# Tuning a minibinder against a Thiothrix TIR domain-containing protein

A phenylalanine on a β-strand sits in the middle of this site on a TIR domain-containing protein from Thiothrix. The starting design, an 83-residue minibinder, paired a strand of its own with that strand and laid two helices alongside.

Target sequence (possibly one domain of the protein): MVFPKNFCISTYKVFVSLRRSFKSERWKFIEDTLAEYGLVAISTDDSAESSITERVIEDMKKSAACIQIYSIGRDSVNKMTENDRYFSTDLLNAEWLLFEAGITRGLDLKPLIRMVDTTHVSKYNWEKCLRIQRDAFLQTFQTYSVSTEGDHFCNVFRKVVAEIAGKVHKNQ

Starting binder: SEGQRVLRRLRKLIKEIKETGKVNLKETMEAADELNAFIQDPDGPDTDEEKQEYADTLKELAEALRKRFKNNGGFKVTMTFSN

Co-folded model of the target and the binder:
């Protein structure tokens, strides 16, 4: 006769660092893909019970991994379309994501995977933007280039999630 | 009984995992937590046979998740048994 003295099933959480416009378009896919591996996507909600910095720290402390998704907004796409040669790192508006990258380093949150949207911005120009945090910790980020056209983001994201699922058990 | 209702719900979720591979994560975890809480409740199961039935179902869930996901995927499963 065997009784469970203790049964516990829980899930590893993955902090997904992304801009609001990308979240509004893709969050269900992101959540569903992580859930197929038993992982819970979390992202900091900017509604209002504590400072957003403190909430980001709390959410990252709960997390076993982080995925950063660097994308651009429609205004930046429009400006580049109006002038094919125009590029400025200001168009990337990546300051919040870079701030969150700093927090992940301070918390030693691993694994950390970076995805950059190269539909309109080359990988080289993304790396120029990220140069402000150009140190050993950023040089060890696993970085994936993705396109938001067709299925490319979705296919790469599935591979990223499969990799994270394998790693979170090893890093407990 | 309350335990039997939770058990039936959990068995349905386990069957769905086995047949389709789809895991309704929130409902599965809620049902598993409710059943385990019922087992631990002094006013819960009346007999050792009833407790064993519930434990076997939780074990079946753990095996279904293990089979569905190599290396348990993103699940952390802990089961400790007495006797």

Nothing was measured in the lab, so every structure and outcome here is a computed prediction. All mutations were in the binder, and each mutant was compared with the template, meaning the best design up to that point.

## F81Q

F81Q was disfavored by the calculation. F81, just past the binder's strand, had rested against the target's V2, F3 and P4, and the mutant could not be placed reliably. A polar amide is probably a poor substitute for a ring on so greasy a patch.

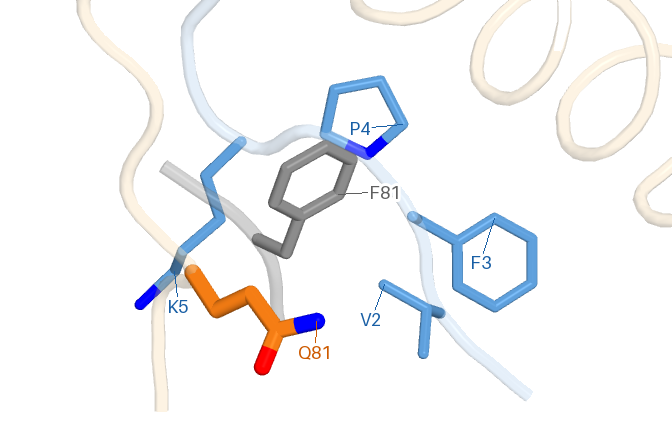
F81Q overlaid on the template's pose near target V2, F3, P4 and K5, with the old side chain gray, the new one orange and target residues blue. In every panel, a dashed line is a polar contact in that particular model; only those that persist from model to model count as bonds in the text.

## D48E/L61N

Predicted binding was weaker with D48E/L61N. In the binder's third helix, D48 had lain against target M1 and F3, while L61 only grazed target F7, the central phenylalanine. The mutant's position was uncertain. Putting polar asparagine into a hydrophobic helix position may have hurt, but neither mutation was tested alone.

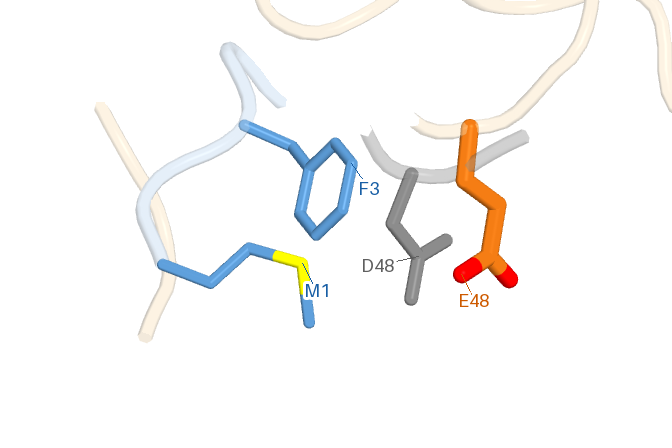
D48E overlaid on the template's pose, beside target M1 and F3.

## R68I/M79L

R68I/M79L was predicted to weaken binding and left no dependable binding mode. R68, in the third helix, had brushed target E36, and M79 on the binder's strand had touched target F7. Losing a positive charge near the glutamate could be responsible, as could trading flexible methionine for branched leucine.

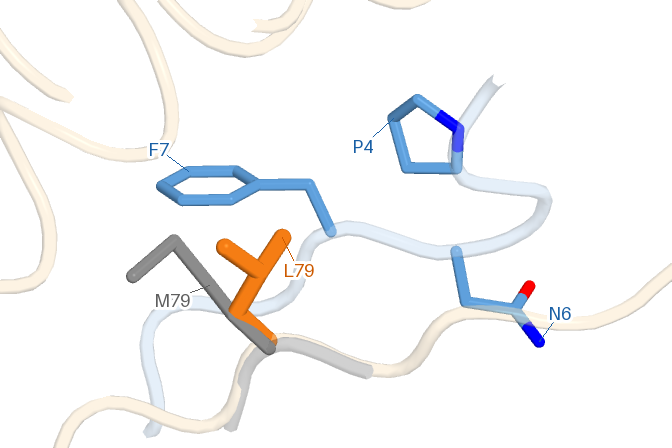
M79L with target P4, N6 and F7.

## K51S

The modelled interface deteriorated with K51S, and the placement became unreliable. K51 had reached from the third helix to target F3. Lysine's long hydrocarbon stem can cover an aromatic ring, and serine is probably too short to do so.

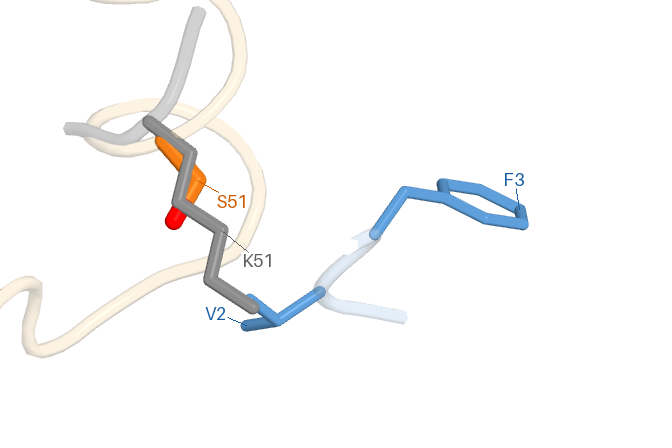
K51S beside target V2 and F3.

## Q40E/D48Y

The calculation disfavored Q40E/D48Y and gave it no clear docking position. Q40, in the second helix, had hydrogen-bonded to the backbone of target P4 and K5. Glutamate cannot donate such bonds, and tyrosine brought extra bulk to the spot facing target M1 and F3. Either could have mattered.

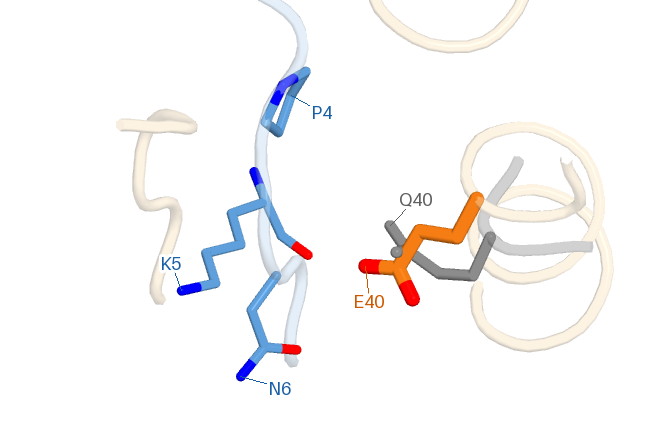
Q40E near target P4, K5 and N6.

## F69I

F69I weakened predicted binding. F69, in the third helix, had leaned on the target's helical residues E36 and Y37. No trustworthy complex emerged, but isoleucine plausibly lacks the reach and flat face that suited this surface.

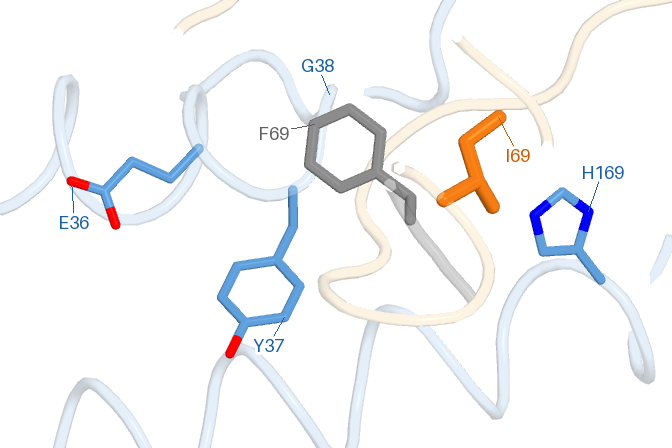
F69I overlaid on the template's pose, with target E36, Y37, G38 and H169.

## N72F

With N72F, predicted binding was weaker and the binder's position doubtful. N72, in the loop leading to the binder's strand, had made only glancing contact with target H169. That explains little, though the loop may prefer asparagine for its shape or polarity.

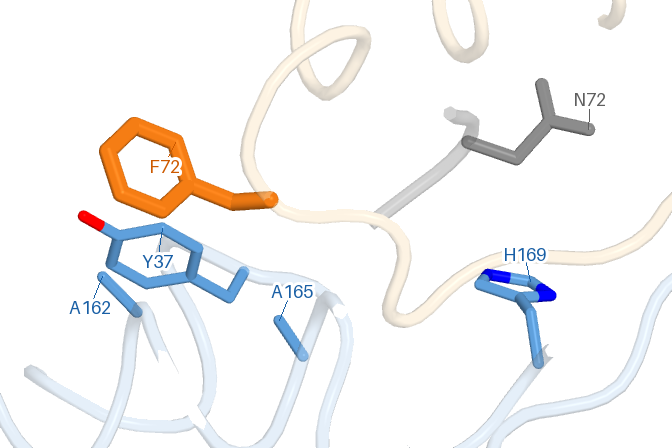
N72F overlaid on the template's pose, among target Y37, A162, A165 and H169.

## N36F/F81W

N36F/F81W was favored by the calculation and became the template. In the binder's second helix, N36 had touched target F7 and hydrogen-bonded to its backbone. F36 gave up that bond but spread across target P4, K5, N6 and F7, while W81 kept the contacts with target V2, F3 and P4.

Elsewhere, binder I39 reached target F3 and binder T80 gained a hydrogen bond to target N6, though Q40 lost its bond to target K5. Broader hydrophobic coverage is a likely reason for the gain, which belongs to the pair.

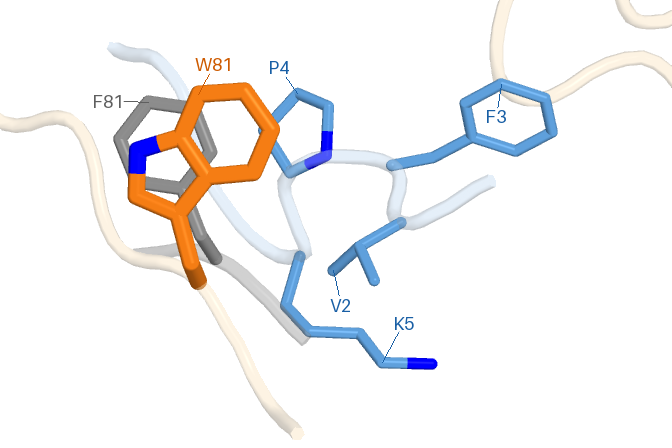
F81W with target V2, F3, P4 and K5.

## M29W/R68I

Predicted binding was much weaker with M29W/R68I, which had no reliable placement. M29, in the second helix, had fitted against target I9 and T11, where a rigid tryptophan may be too bulky. R68I again removed the charge near target E36, so the cause remained ambiguous.

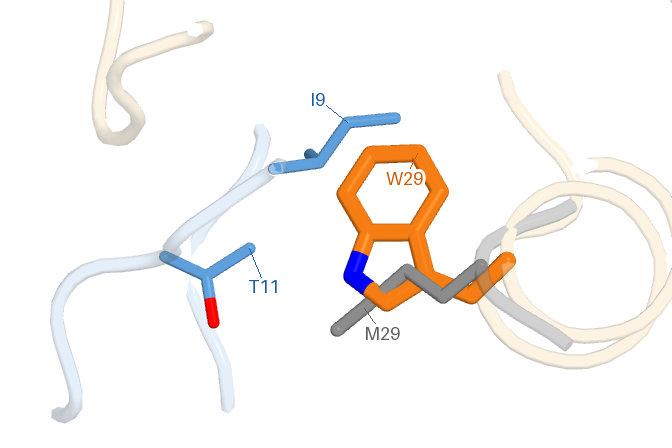
M29W beside target I9 and T11.

## K76V

K76V was predicted to weaken binding and made the docking uncertain. On the binder's strand, K76 had paired backbones with target S10 and laid its side chain against target Y12. Valine suits strands and retains the backbone groups, so the loss more likely came from lysine's reach or charge.

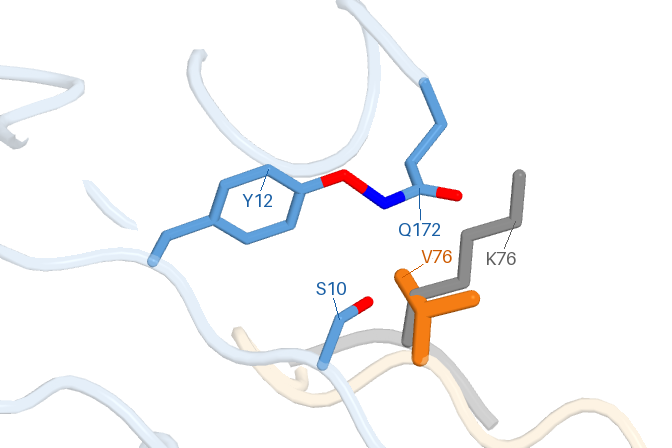
K76V near target S10, Y12 and Q172.

## D48H/K51L

The modelled interface deteriorated with D48H/K51L. Both new side chains still touched target F3, but position 48 no longer reached target M1. Binder E49 also lost M1 while binder Q52 picked it up, and the hydrogen bond from binder T80 to target N6 disappeared. Touching F3 was apparently not enough to make these good replacements.

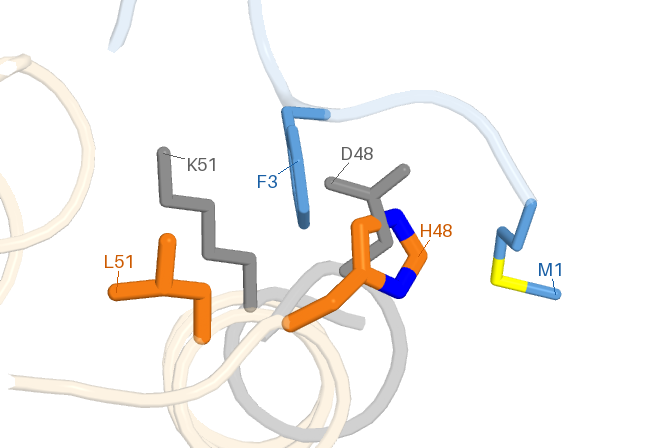
D48H/K51L with target M1 and F3.

## Q40N/N71S

Q40N/N71S strengthened predicted binding and was carried forward. Q40 had by now only skimmed target K5, and N40 made no lasting contact. In the loop, N71 had touched target H169 and hydrogen-bonded to it through the backbone, whereas S71 merely grazed target G166 and H169.

Binder Q52 gained a hydrogen bond to the backbone of target V2, and binder T80 lost one to target N6. These contacts do not account for the improvement.

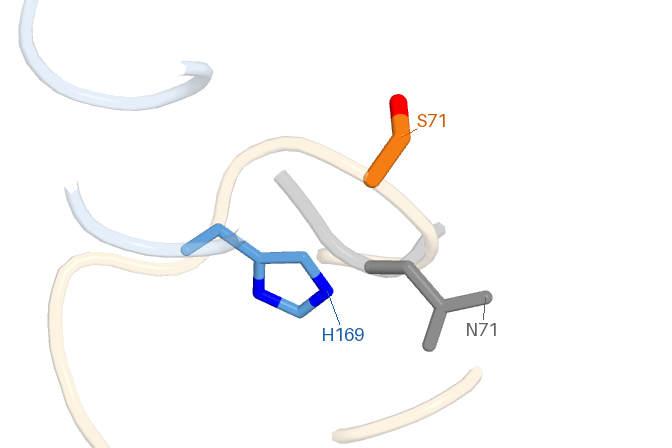
N71S beside target H169.

## A32M/F69L

A32M/F69L was strongly disfavored by the calculation, leaving no credible binding mode. A32, in the second helix, had sat against target F7, where methionine may not fit. F69L removed the ring from target E36 and Y37, as F69I had. Either or both could explain the drop.

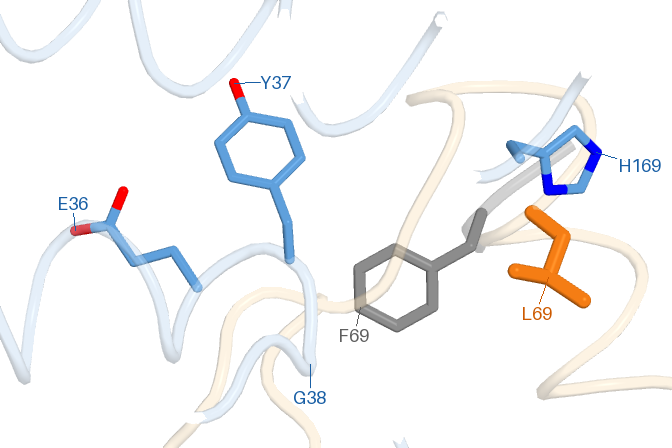
F69L overlaid on the template's pose, with target E36, Y37, G38 and H169.

## M29W/F75M

The modelled interface deteriorated sharply with M29W/F75M, and the binder could not be located with confidence. M29 and the loop residue F75 had both touched target I9 and T11, with F75 also covering target G38. A second large loss involving M29W cast suspicion on the tryptophan, although it was never tested alone.

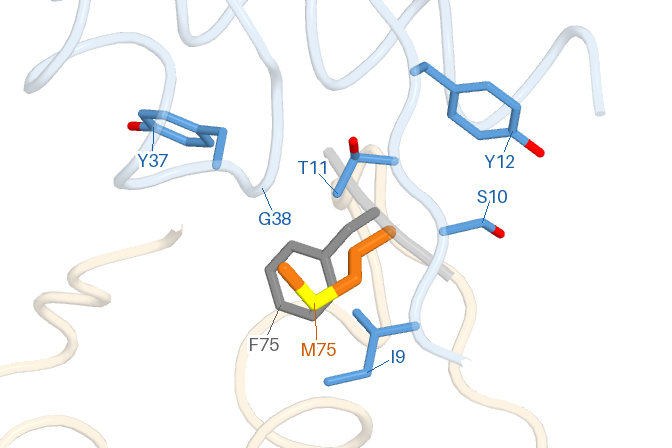
F75M among target I9, S10, T11, Y12, Y37 and G38.

## F36L

F36L was predicted to weaken binding greatly, and the complex became ill-defined. Binder F36 had spanned target P4 through F7. Leucine is hydrophobic too, so the ring's size and flatness probably mattered. This showed the template's reliance on F36, without settling how much F81W had contributed earlier.

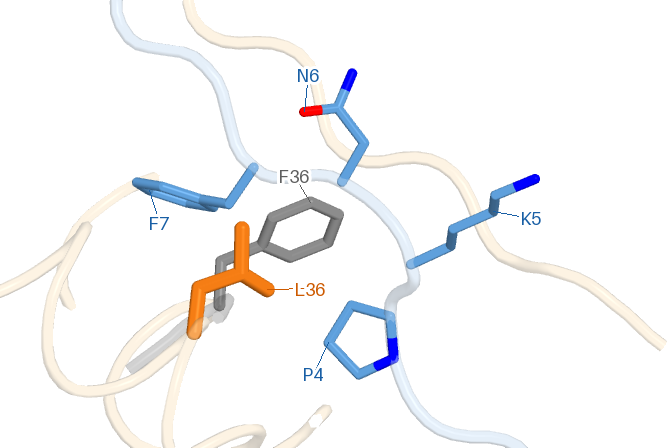
F36L with target P4, K5, N6 and F7.

## G73P

Predicted binding was much stronger with G73P, which became the template. In the binder's loop, G73 had offered only a backbone hydrogen bond to target H169. P73 nestled against target H169 and Q172, and its backbone bonded to Q172 instead.

Binder L25 gained contact with target V40, binder L65 reached target I9, and binder R68 hydrogen-bonded to the backbone of target E36. Binder M29, Q52 and K70 lost their links to target T11, V2 and H169, respectively. Proline likely added contact surface while stiffening the loop in a useful shape.

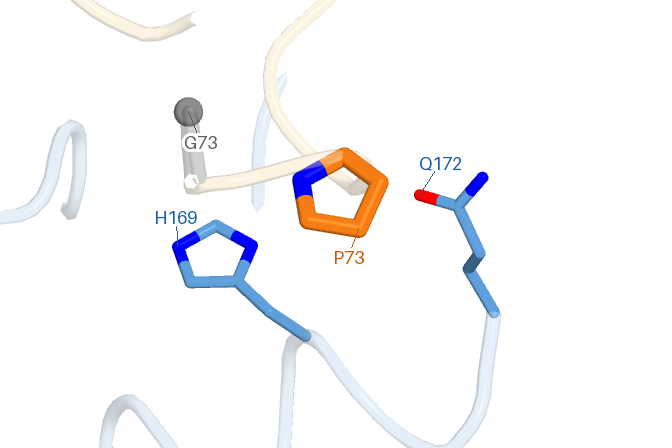
G73P beside target H169 and Q172, with the old binder overlaid on the new pose.

## N24W/N72V

The calculation disfavored N24W/N72V. Binder N24, in the loop before the second helix, had hardly reached target K28, whereas W24 lay against target K28 and D32. N72 had touched target Y37 and H169, but V72 kept only H169.

Binder K26 gained a salt bridge to target E31, binder L61 met target F7, and binder T80 bonded to the backbone of target N6. However, binder I39 lost target F3 and P4, and binder D48 lost F3. The gains may not have repaid the loosened grip on F3 and Y37.

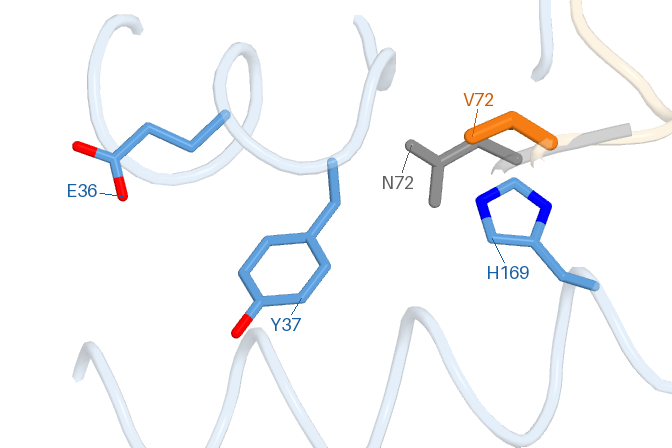
N72V near target E36, Y37 and H169.

## What the target wants from a binder

The best design was the template carrying N36F/Q40N/N71S/G73P/F81W. Its modelled interface was confident, and its predicted binding was much stronger than that of the starting design.

Final binder: SEGQRVLRRLRKLIKEIKETGKVNLKETMEAADELFAFINDPDGPDTDEEKQEYADTLKELAEALRKRFKSNPGFKVTMTWSN

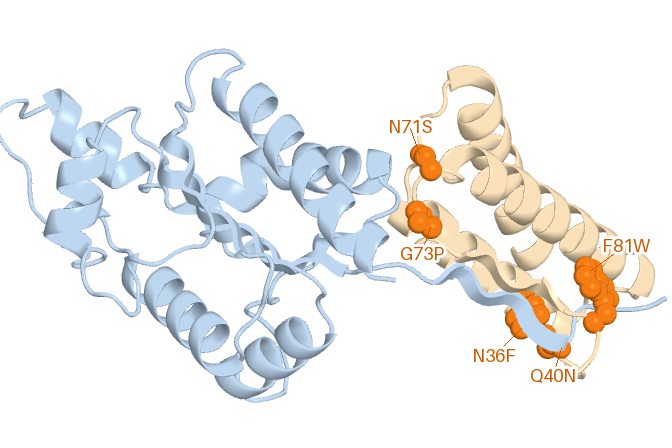
The final complex, with the target pale blue, the binder pale orange and side chains that differ from the start as orange spheres.

The predictions favor a paired strand surrounded by hydrophobic side chains. Binder K76, T78 and T80 made backbone hydrogen bonds with target S10, C8, N6 and K5. Binder A32, F36, L58, V77 and M79 enclosed target F7, and binder M29, L65, F75 and V77 covered target I9. At binder position 36, phenylalanine was strongly preferred to leucine.

At the target's N-terminus, the calculations favor an aromatic at binder position 81 over V2, F3 and P4, with binder K51 lying along F3. At the other end, they favor binder F69 against target Y37 and proline at binder position 73 against target H169 and Q172. Binder R68 also formed a salt bridge with target E36, though its value was never isolated.

The predictions argue against shortening binder K51 or K76, making position 81 polar, replacing the rings at 36 or 69 with aliphatic side chains, or putting phenylalanine at 72. Extra bulk at binder positions 29 and 32 and substitutions at D48 also looked unpromising, but that evidence came only from double mutants.